A tyrosine stood on a strand in the middle of the site, with hydrophobic side chains beside it and arginines and glutamates around the edges. It belonged to the target, an EfeO-type cupredoxin-like domain-containing protein from a Chthonomonadales bacterium.

Target sequence: MARDSVTVTALAASGGVAEPAGTTIAPANGATIPAGGSTRRLIIRVTNTHGADHAVVVKAGANPPAFRQGLGDLSITVPATSGVRYLTLESARFVQADGAIWLDFETGMTGKVMAFQLPDGV

Starting minibinder, 87 residues: GAREVREWIRENKDDLLSDDSGSLEEAFERLRRRIRRKYPKFPVRFFQAGNNAFAVVRDDDDDDDFVIIPLKIIKKEDGKYSLEFSD

This is the structural model for those sequences.
């Protein structure tokens, strides 16, 4: 039942950093990204290695307007086989009570999730 | 704002990325210079994690007005570098 945790790789102002291995997508679990309560500096990379297109859903957070709970989700399609999509979330509506971002994956999807965070003061 | 700069970058990507560079730093600097020529009040910074690169275009007057543009780094057989926008 627990979501798989995605390591947030901190980006450096100079010199670059190593590419993370990524978290293997398990649709039965989904993913949690420990964003620390902020989305402005977060970059999410999702890959799809399955033979069909698949949806990835960024879940609405703990504080949506009450009448719109669940309506604030963002769904994107990641193309089959070698699809790659980057997500930059421009709304705090996706931030969960613990400061995390949650991802759900369509049944059957395979691939990786990575997360990056820009340094303060960009 | 920074979103307007992002739209301009998308419309002009072939012109912005038409040259090879002898190093990755030179490729980043060339792109930064081309963007700053059109938008001098929008500094551009680059961040790298392996083959993942990100251009960050920020309004010099508003710390919260920035956009993140994913890039693909291509190292060619002759040792030169080029960049592509990842959309």
């Amino acid at each position: 039942m627990a979501r798989d945790s995605v390591t947030v790789t901190a980006l450096a102002a100079s010199g670059g950093v190593a590419e993370p291995a990524g978290t293997t997508i398990a649709p039965a679990n989904g993913a949690t990204i420990p964003a620390g309560g902020s989305t402005r500096r977060l970059i999410i990379r999702v890959t799809n290695t399955h033979g069909a297109d698949h949806a990835v859903v960024v879940k609405a957070g703990a504080n949506p307007p009450a009448f719109r709970q669940g309506l604030g989700d963002l769904s994107i399609t990641v193309p089959a086989t070698s699809g790659v999509r980057y997500l930059t979330l421009e709304s705090a509506r996706f931030v969960q009570a613990d400061g995390a971002i949650w991802l759900d994956f369509e049944t059957g999807m395979t691939g990786k999730v990575m997360a990056f965070q820009l340094p303060d003061g960009v | 704002g920074a979103r307007e700069v992002r739209e301009w970058i998308r419309e002009n990507k072939d012109d912005l990325l038409s040259d090879d560079s002898g190093s990755l730093e030179e490729a980043f600097e060339r792109l930064r210079r081309r963007i700053r020529r059109k938008y001098p009040k929008f500094p551009v910074r680059f961040f790298q994690a392996g083959n993942n690169a990100f251009a960050v275009v920020r309004d010099d007057d508003d710390d919260d007005d920035f956009v993140i543009i994913p890039l693909k780094i291509i190292k060619k057989e002759d040792g030169k570098y080029s960049l592509e926008f990842s959309d």

All structures and effects described here came from computation, and none was measured at the bench. Mutations were always in the binder, and each mutant was built on and compared with the best design so far.

## Mutant 1

Asp15 to Glu with Asp87 to Gln produced tighter predicted binding than the starting design. Position 15, in the first helix, made no steady contact either way. At the binder's tail, Asp87 had only grazed target Arg85, whereas Gln87 packed against it and formed a backbone hydrogen bond with target Tyr86. The tail was therefore the likelier source of the gain. Both mutations were carried forward.

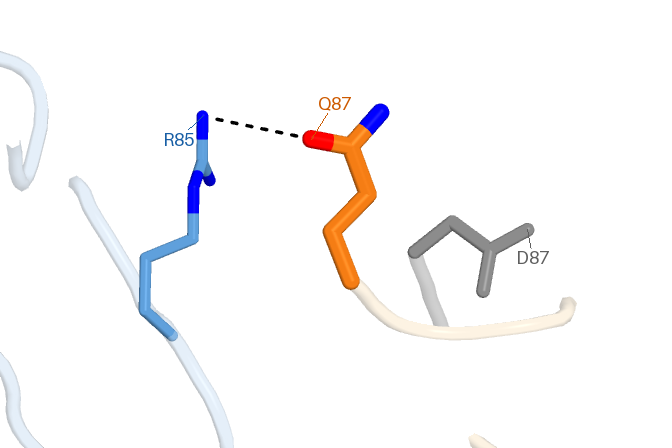
Asp87 to Gln beside target Arg85, with the old side chain gray, the new one orange and target residues blue. These views use one predicted model apiece and draw its polar contacts as dashes; the text counts only contacts that most of the models share.

## Mutant 2

Modelled with the target, the mutant carrying Phe47 to Tyr, Gly50 to Trp and Ser86 to Met seemed no different as a binder. Tyr47, on the first strand, traded target Val122 for Ala13. Trp50 spread from its loop over target Glu19, Pro20, Arg45, Met114 and Phe116, and Met86 reached target Val84. Binder Asn52, however, lost its hydrogen bonds to target Glu19 and Arg45, perhaps cancelling the added packing. None was kept.

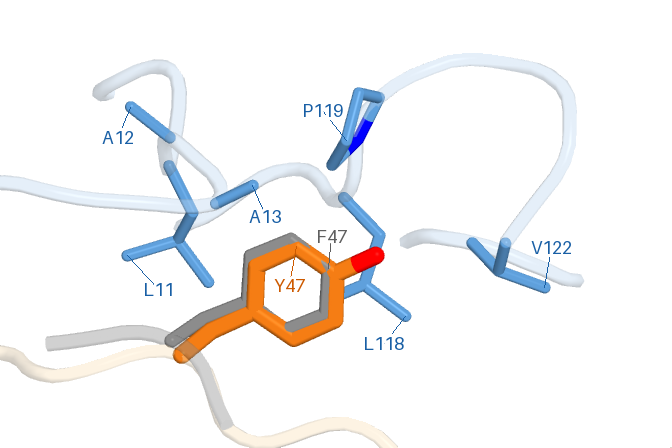
Phe47 to Tyr among target Leu11, Ala12, Ala13, Leu118, Pro119 and Val122.

## Mutant 3

With Phe54 to Ile and Phe66 to Trp, predicted recognition of the target was poorer. Phe54, on the second strand, had touched target Leu11, Ile43, Tyr86 and Phe116; the smaller Ile reached only Ile43 and Tyr86. On the third strand, Trp66 left target Arg40, Arg41 and Val122 for Thr88 and Leu118. An underfilled hydrophobic patch was one plausible cause.

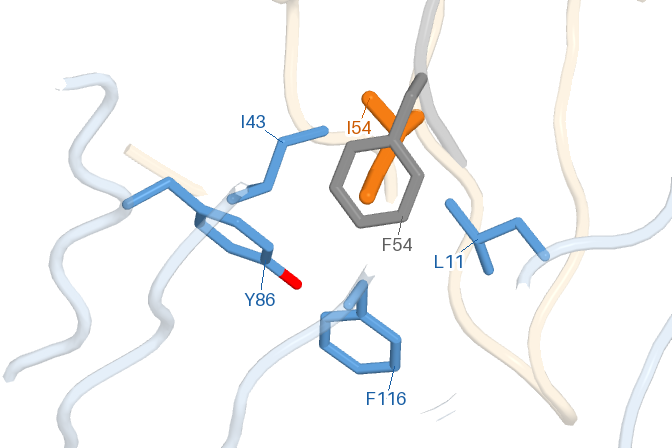
Phe54 to Ile with target Leu11, Ile43, Tyr86 and Phe116.

## Mutant 4

Gly50 to Val and Val56 to Ile made the binder far worse in the prediction. Val50 kept the backbone bond to target Val17 and added packing on Glu19, while Ile56, like Val56, lay against target Leu118 and Val122. Binder Asn52 lost its bonds to target Glu19 and Arg45, but that had also happened in mutant 2 without net harm, so the contacts did not explain so large a drop.

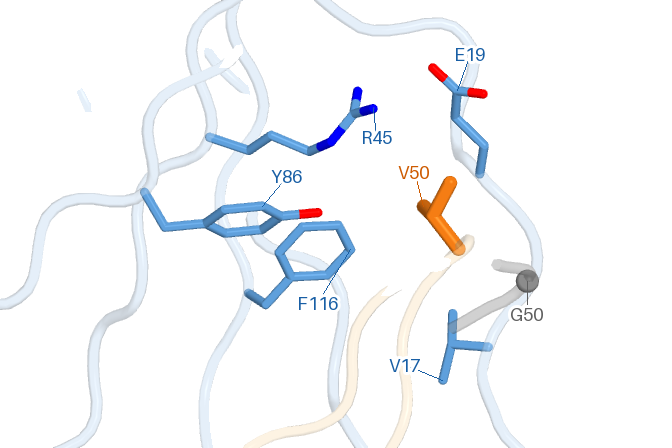
Gly50 to Val near target Val17, Glu19, Arg45, Tyr86 and Phe116.

## Mutant 5

Arg3 to Met with Arg58 to Phe produced looser predicted binding. Arg3, in the first helix, had formed a salt bridge with target Glu90, which the uncharged Met hardly touched. On the second strand, Phe58 packed on target Val122 but could not supply the arginine's hydrogen bond to its backbone, and binder Val56 and Phe66 lost touch with that valine. Hydrophobic groups seemed poor substitutes for these polar links.

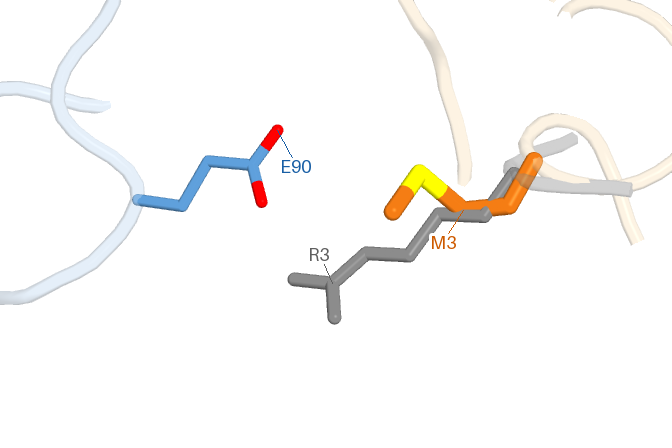
Arg3 to Met opposite target Glu90.

## Mutant 6

The mutant with Arg45 to Ile and Phe66 to Pro appeared a weaker binder in the model. Binder Arg45, on the first strand, had hydrogen-bonded to the backbone of target Gly121, and Phe66 had rested on target Arg40, Arg41 and Val122. Neither replacement held a steady contact. Proline, lacking a backbone NH, may also have disturbed the third strand.

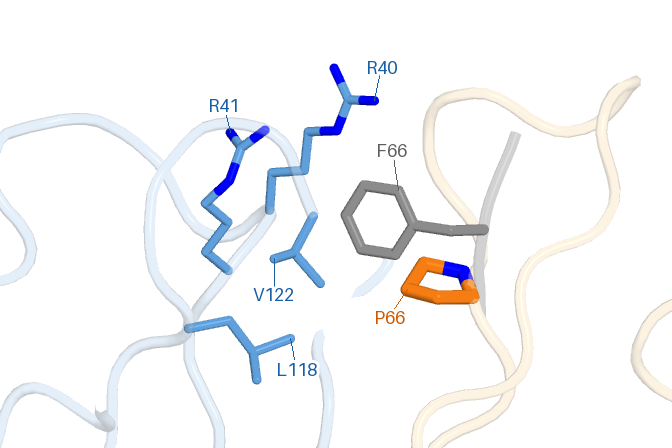
Phe66 to Pro near target Arg40, Arg41, Leu118 and Val122.

## Mutant 7

After Arg6 to Asn, Phe66 to Asp and Gln87 to Lys, computed recognition was far poorer. Asn6 lost the helix's salt bridge to target Glu90, and the one from binder Arg3 went too. Asp66 found no lasting partner despite the target arginines nearby. Lys87 made a backbone hydrogen bond to target Arg85 but gave up the packing on it and the bond to target Tyr86. The damage could not be assigned to one mutation.

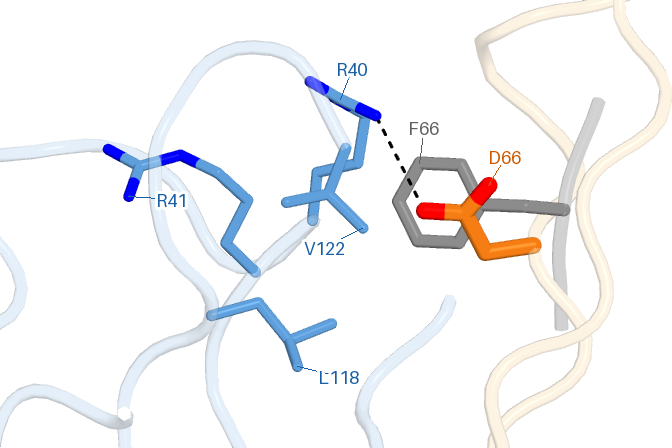
Phe66 to Asp near target Arg40, Arg41, Leu118 and Val122.

## Mutant 8

Phe47 to Leu, Asn51 to Lys and Ser86 to Gln were predicted to make the binder hold the target better. Leu47 kept target Leu11, Leu118 and Val122, exchanging Ala12 and Pro119 for Ala13. Loop residue 51 still only brushed target Glu19, and residue 86 still lay on target Tyr86. Leucine may have fitted the aliphatic patch more comfortably, but the contacts showed no clear cause. All three were carried forward.

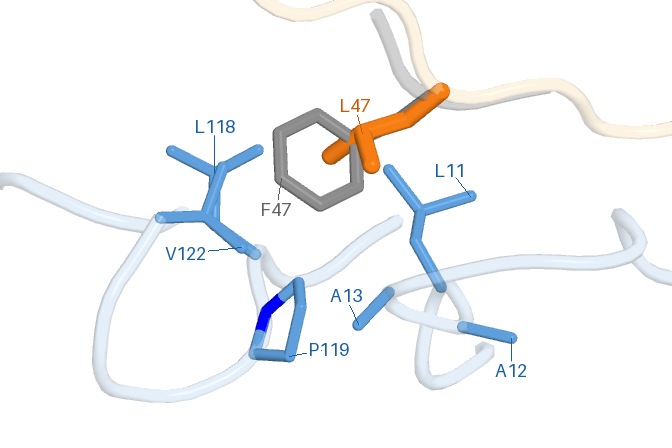
Phe47 to Leu among target Leu11, Ala12, Ala13, Leu118, Pro119 and Val122.

## Mutant 9

Phe54 to Gln with Asp64 to Glu produced far looser predicted binding, and the complex could not be modelled reliably. Asp64, in a loop, had made a backbone hydrogen bond with target Arg40, and Glu preserved its charge. Putting a polar amide where Phe54 had met the target's hydrophobic side chains was the more drastic change, and the likelier cause.

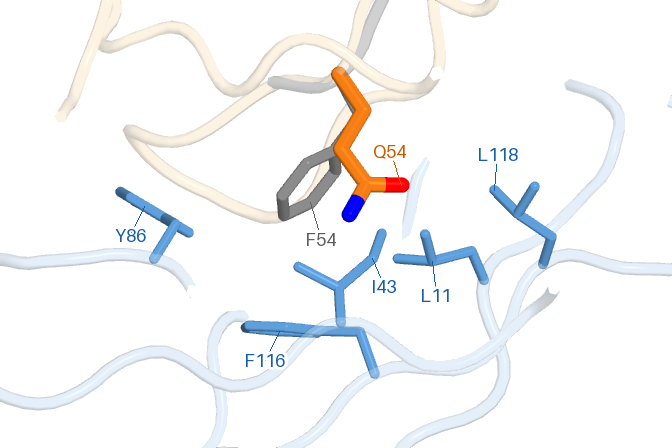
Phe54 to Gln, laid onto the earlier design's pose, with target Leu11, Ile43, Tyr86, Phe116 and Leu118.

## Mutant 10

Modelled in complex, the mutant with Pro40 to Lys and Gln48 to Asn was seemingly a stronger binder. Binder loop position 40 had no steady target contact before or after, and Asn48 kept the first strand's backbone bond to target Val17. Elsewhere, binder Asn52 gained packing on target Phe116 and Leu47 lost target Ala13. These small shifts left the gain largely unexplained. Both mutations were carried forward.

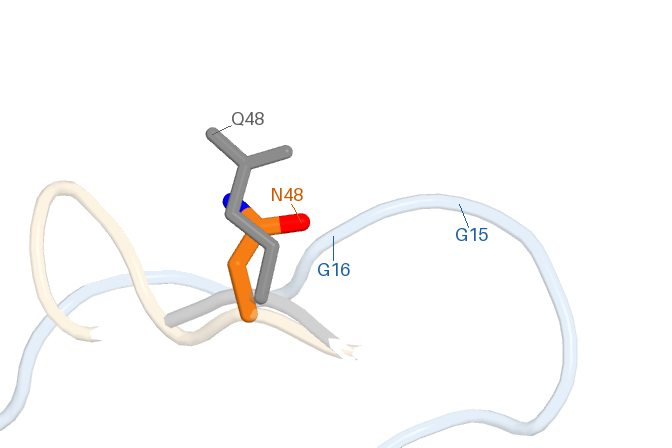
Gln48 to Asn beside target Gly15 and Gly16.

## Mutant 11

In the mutant with Phe54 to Tyr and Pro70 to Leu, predicted recognition was far poorer, with no trustworthy placement on the target. Both original residues had packed on target Tyr86, Pro70 doing so from the third strand. The hydroxyl added at 54 may have been hard to bury near target Leu11 and Ile43, or the larger Leu70 may have crowded the target's tyrosine.

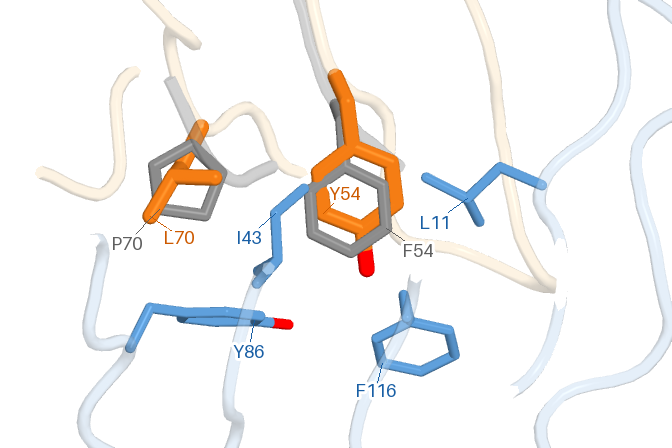
Phe54 to Tyr and Pro70 to Leu, with target Leu11, Ile43, Tyr86 and Phe116.

## Mutant 12

Arg45 to Glu, Phe54 to Tyr and Pro70 to Arg made the binder far worse in the model, again leaving its position uncertain. Binder Arg45 had by then only skimmed target Ala13, Gly121 and Val122. Tyr54 was shared with the previous mutant and so was a suspect, but both also removed Pro70 from target Tyr86, and the two effects could not be separated.

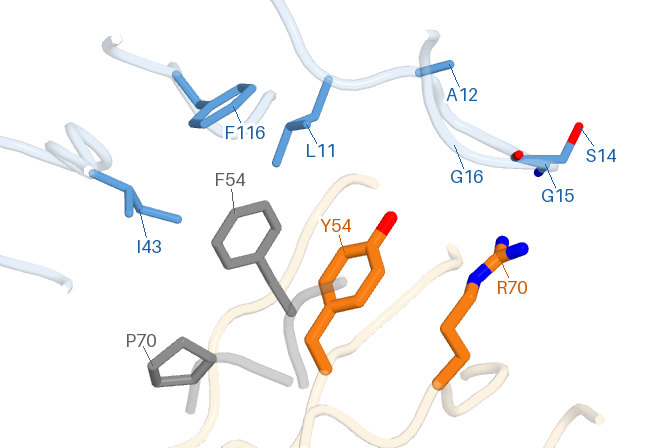
Phe54 to Tyr and Pro70 to Arg, with target residues including Leu11, Ala12, Ile43 and Phe116.

## Mutant 13

Phe54 to Ile, Phe66 to Trp and Gln86 to Met produced far looser predicted binding and no dependable model of the complex. The first two repeated mutant 3, where Ile54 had fallen short of target Leu11 and Phe116 and Trp66 had left target Arg40. Met86 had preserved contact with target Tyr86 in mutant 2, so suspicion fell mainly on replacing the phenylalanines.

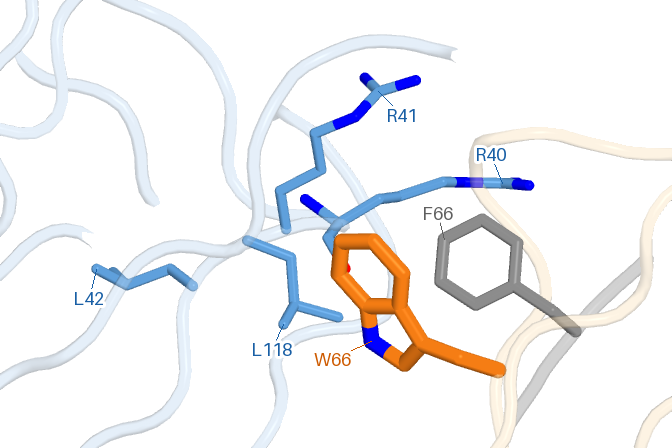
Phe66 to Trp near target Arg40, Arg41, Leu42 and Leu118.

## Mutant 14

The mutant with Asn52 to Arg and Gln86 to Val was modelled as a weaker binder. Asn52, on the second strand, had hydrogen-bonded to target Glu19, Arg45 and Tyr86. Arg52 formed a salt bridge with Glu19 but lost those bonds and brought its charge close to target Arg45. A small neutral amide probably suited this mixed-charge spot better. Val86 still touched target Tyr86, although neighbouring Gln87 lost its hold on target Arg85 and Tyr86.

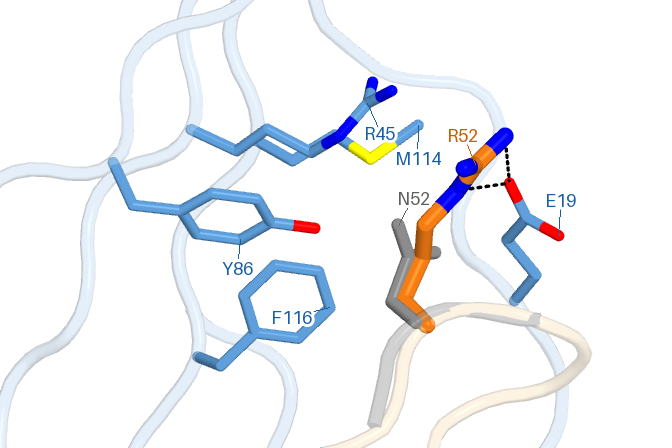
Asn52 to Arg among target Glu19, Arg45, Tyr86, Met114 and Phe116.

## Mutant 15

With Asp64 to Ala and Pro70 to Ala, computed recognition was far poorer. Ala64 lost the backbone bond to target Arg40, while Ala70 still packed on target Tyr86. Farther away, binder Leu47 slipped off target Leu118 and Val122, and binder Arg3 lost target Glu90. Such scattered losses suggested that the binder had shifted as a whole.

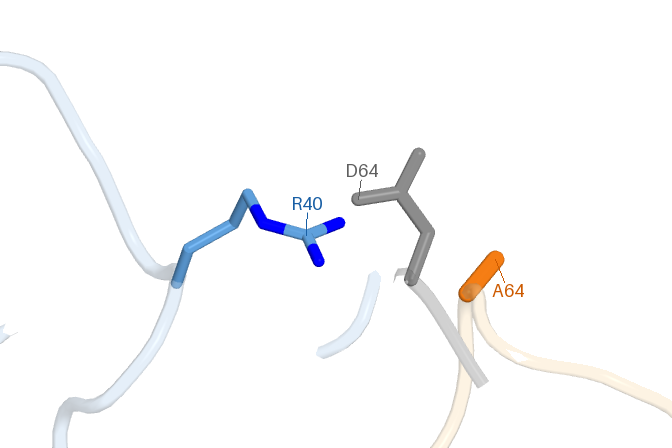
Asp64 to Ala beside target Arg40.

## Mutant 16

Leu47 to Phe and Phe66 to Asp were predicted to make the binder hold the target less well. Phe47 gained target Ala12 but lost Val122. Asp66 again made no steady contact where the ring had rested on target Arg40, and binder Asp64 lost its bond to that arginine. An opposite charge apparently could not replace packing there, although the return to Phe47 may have contributed.

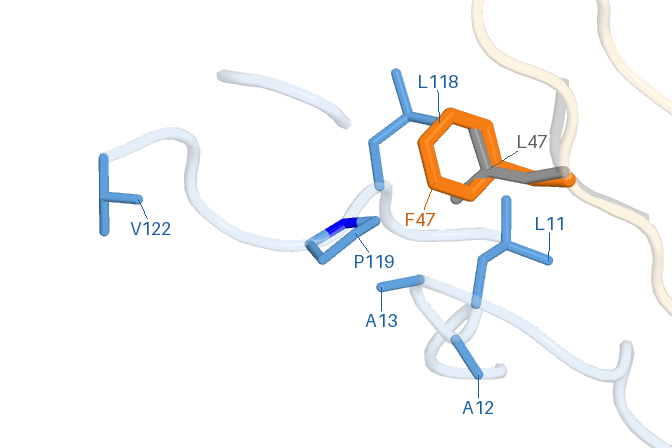
Leu47 to Phe among target Leu11, Ala12, Ala13, Leu118, Pro119 and Val122.

## What the predictions favored

The best design overall was mutant 10, predicted to bind far better than the start, with a confidently modelled interface. It carried Glu15, Lys40, Leu47, Asn48, Lys51, Gln86 and Gln87.

Final sequence: GAREVREWIRENKDELLSDDSGSLEEAFERLRRRIRRKYKKFPVRFLNAGKNAFAVVRDDDDDDDFVIIPLKIIKKEDGKYSLEFQQ

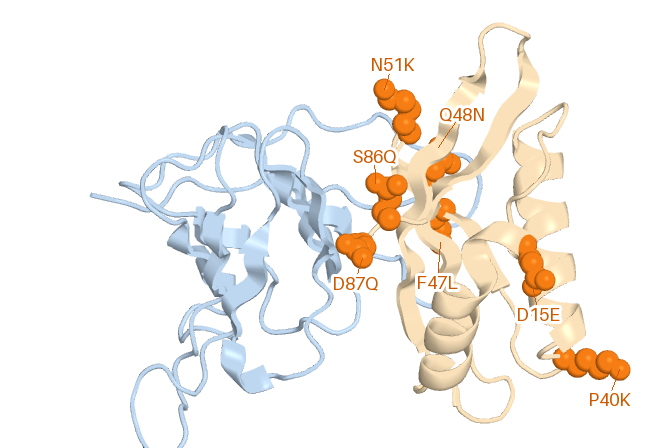
The final complex, with the target pale blue, the binder pale orange and side chains that differ from the start as orange spheres.

The predictions favored a hydrophobic binder sheet centred on Phe54, against target Leu11, Ile43, Tyr86 and Phe116. Around it, binder Leu47, Val56 and Ile68 shared target Leu118, Pro70 met target Tyr86, and Phe66 lay on target Arg40. Every mutant replacing Phe54, Phe66 or Pro70 fared worse, though always alongside other mutations.

At the rim, they favored backbone bonds from binder positions 48 and 50 to target Val17, a small amide at 52 between target Glu19, Arg45 and Tyr86, Asp64 beside target Arg40, a positive charge at 3 facing target Glu90, and Gln87 along target Arg85. They argued against shrinking Phe54 or making it polar, trading the ring at 66 for an acid, placing a positive charge at 52, and exchanging the binder's contacting arginines for hydrophobic side chains.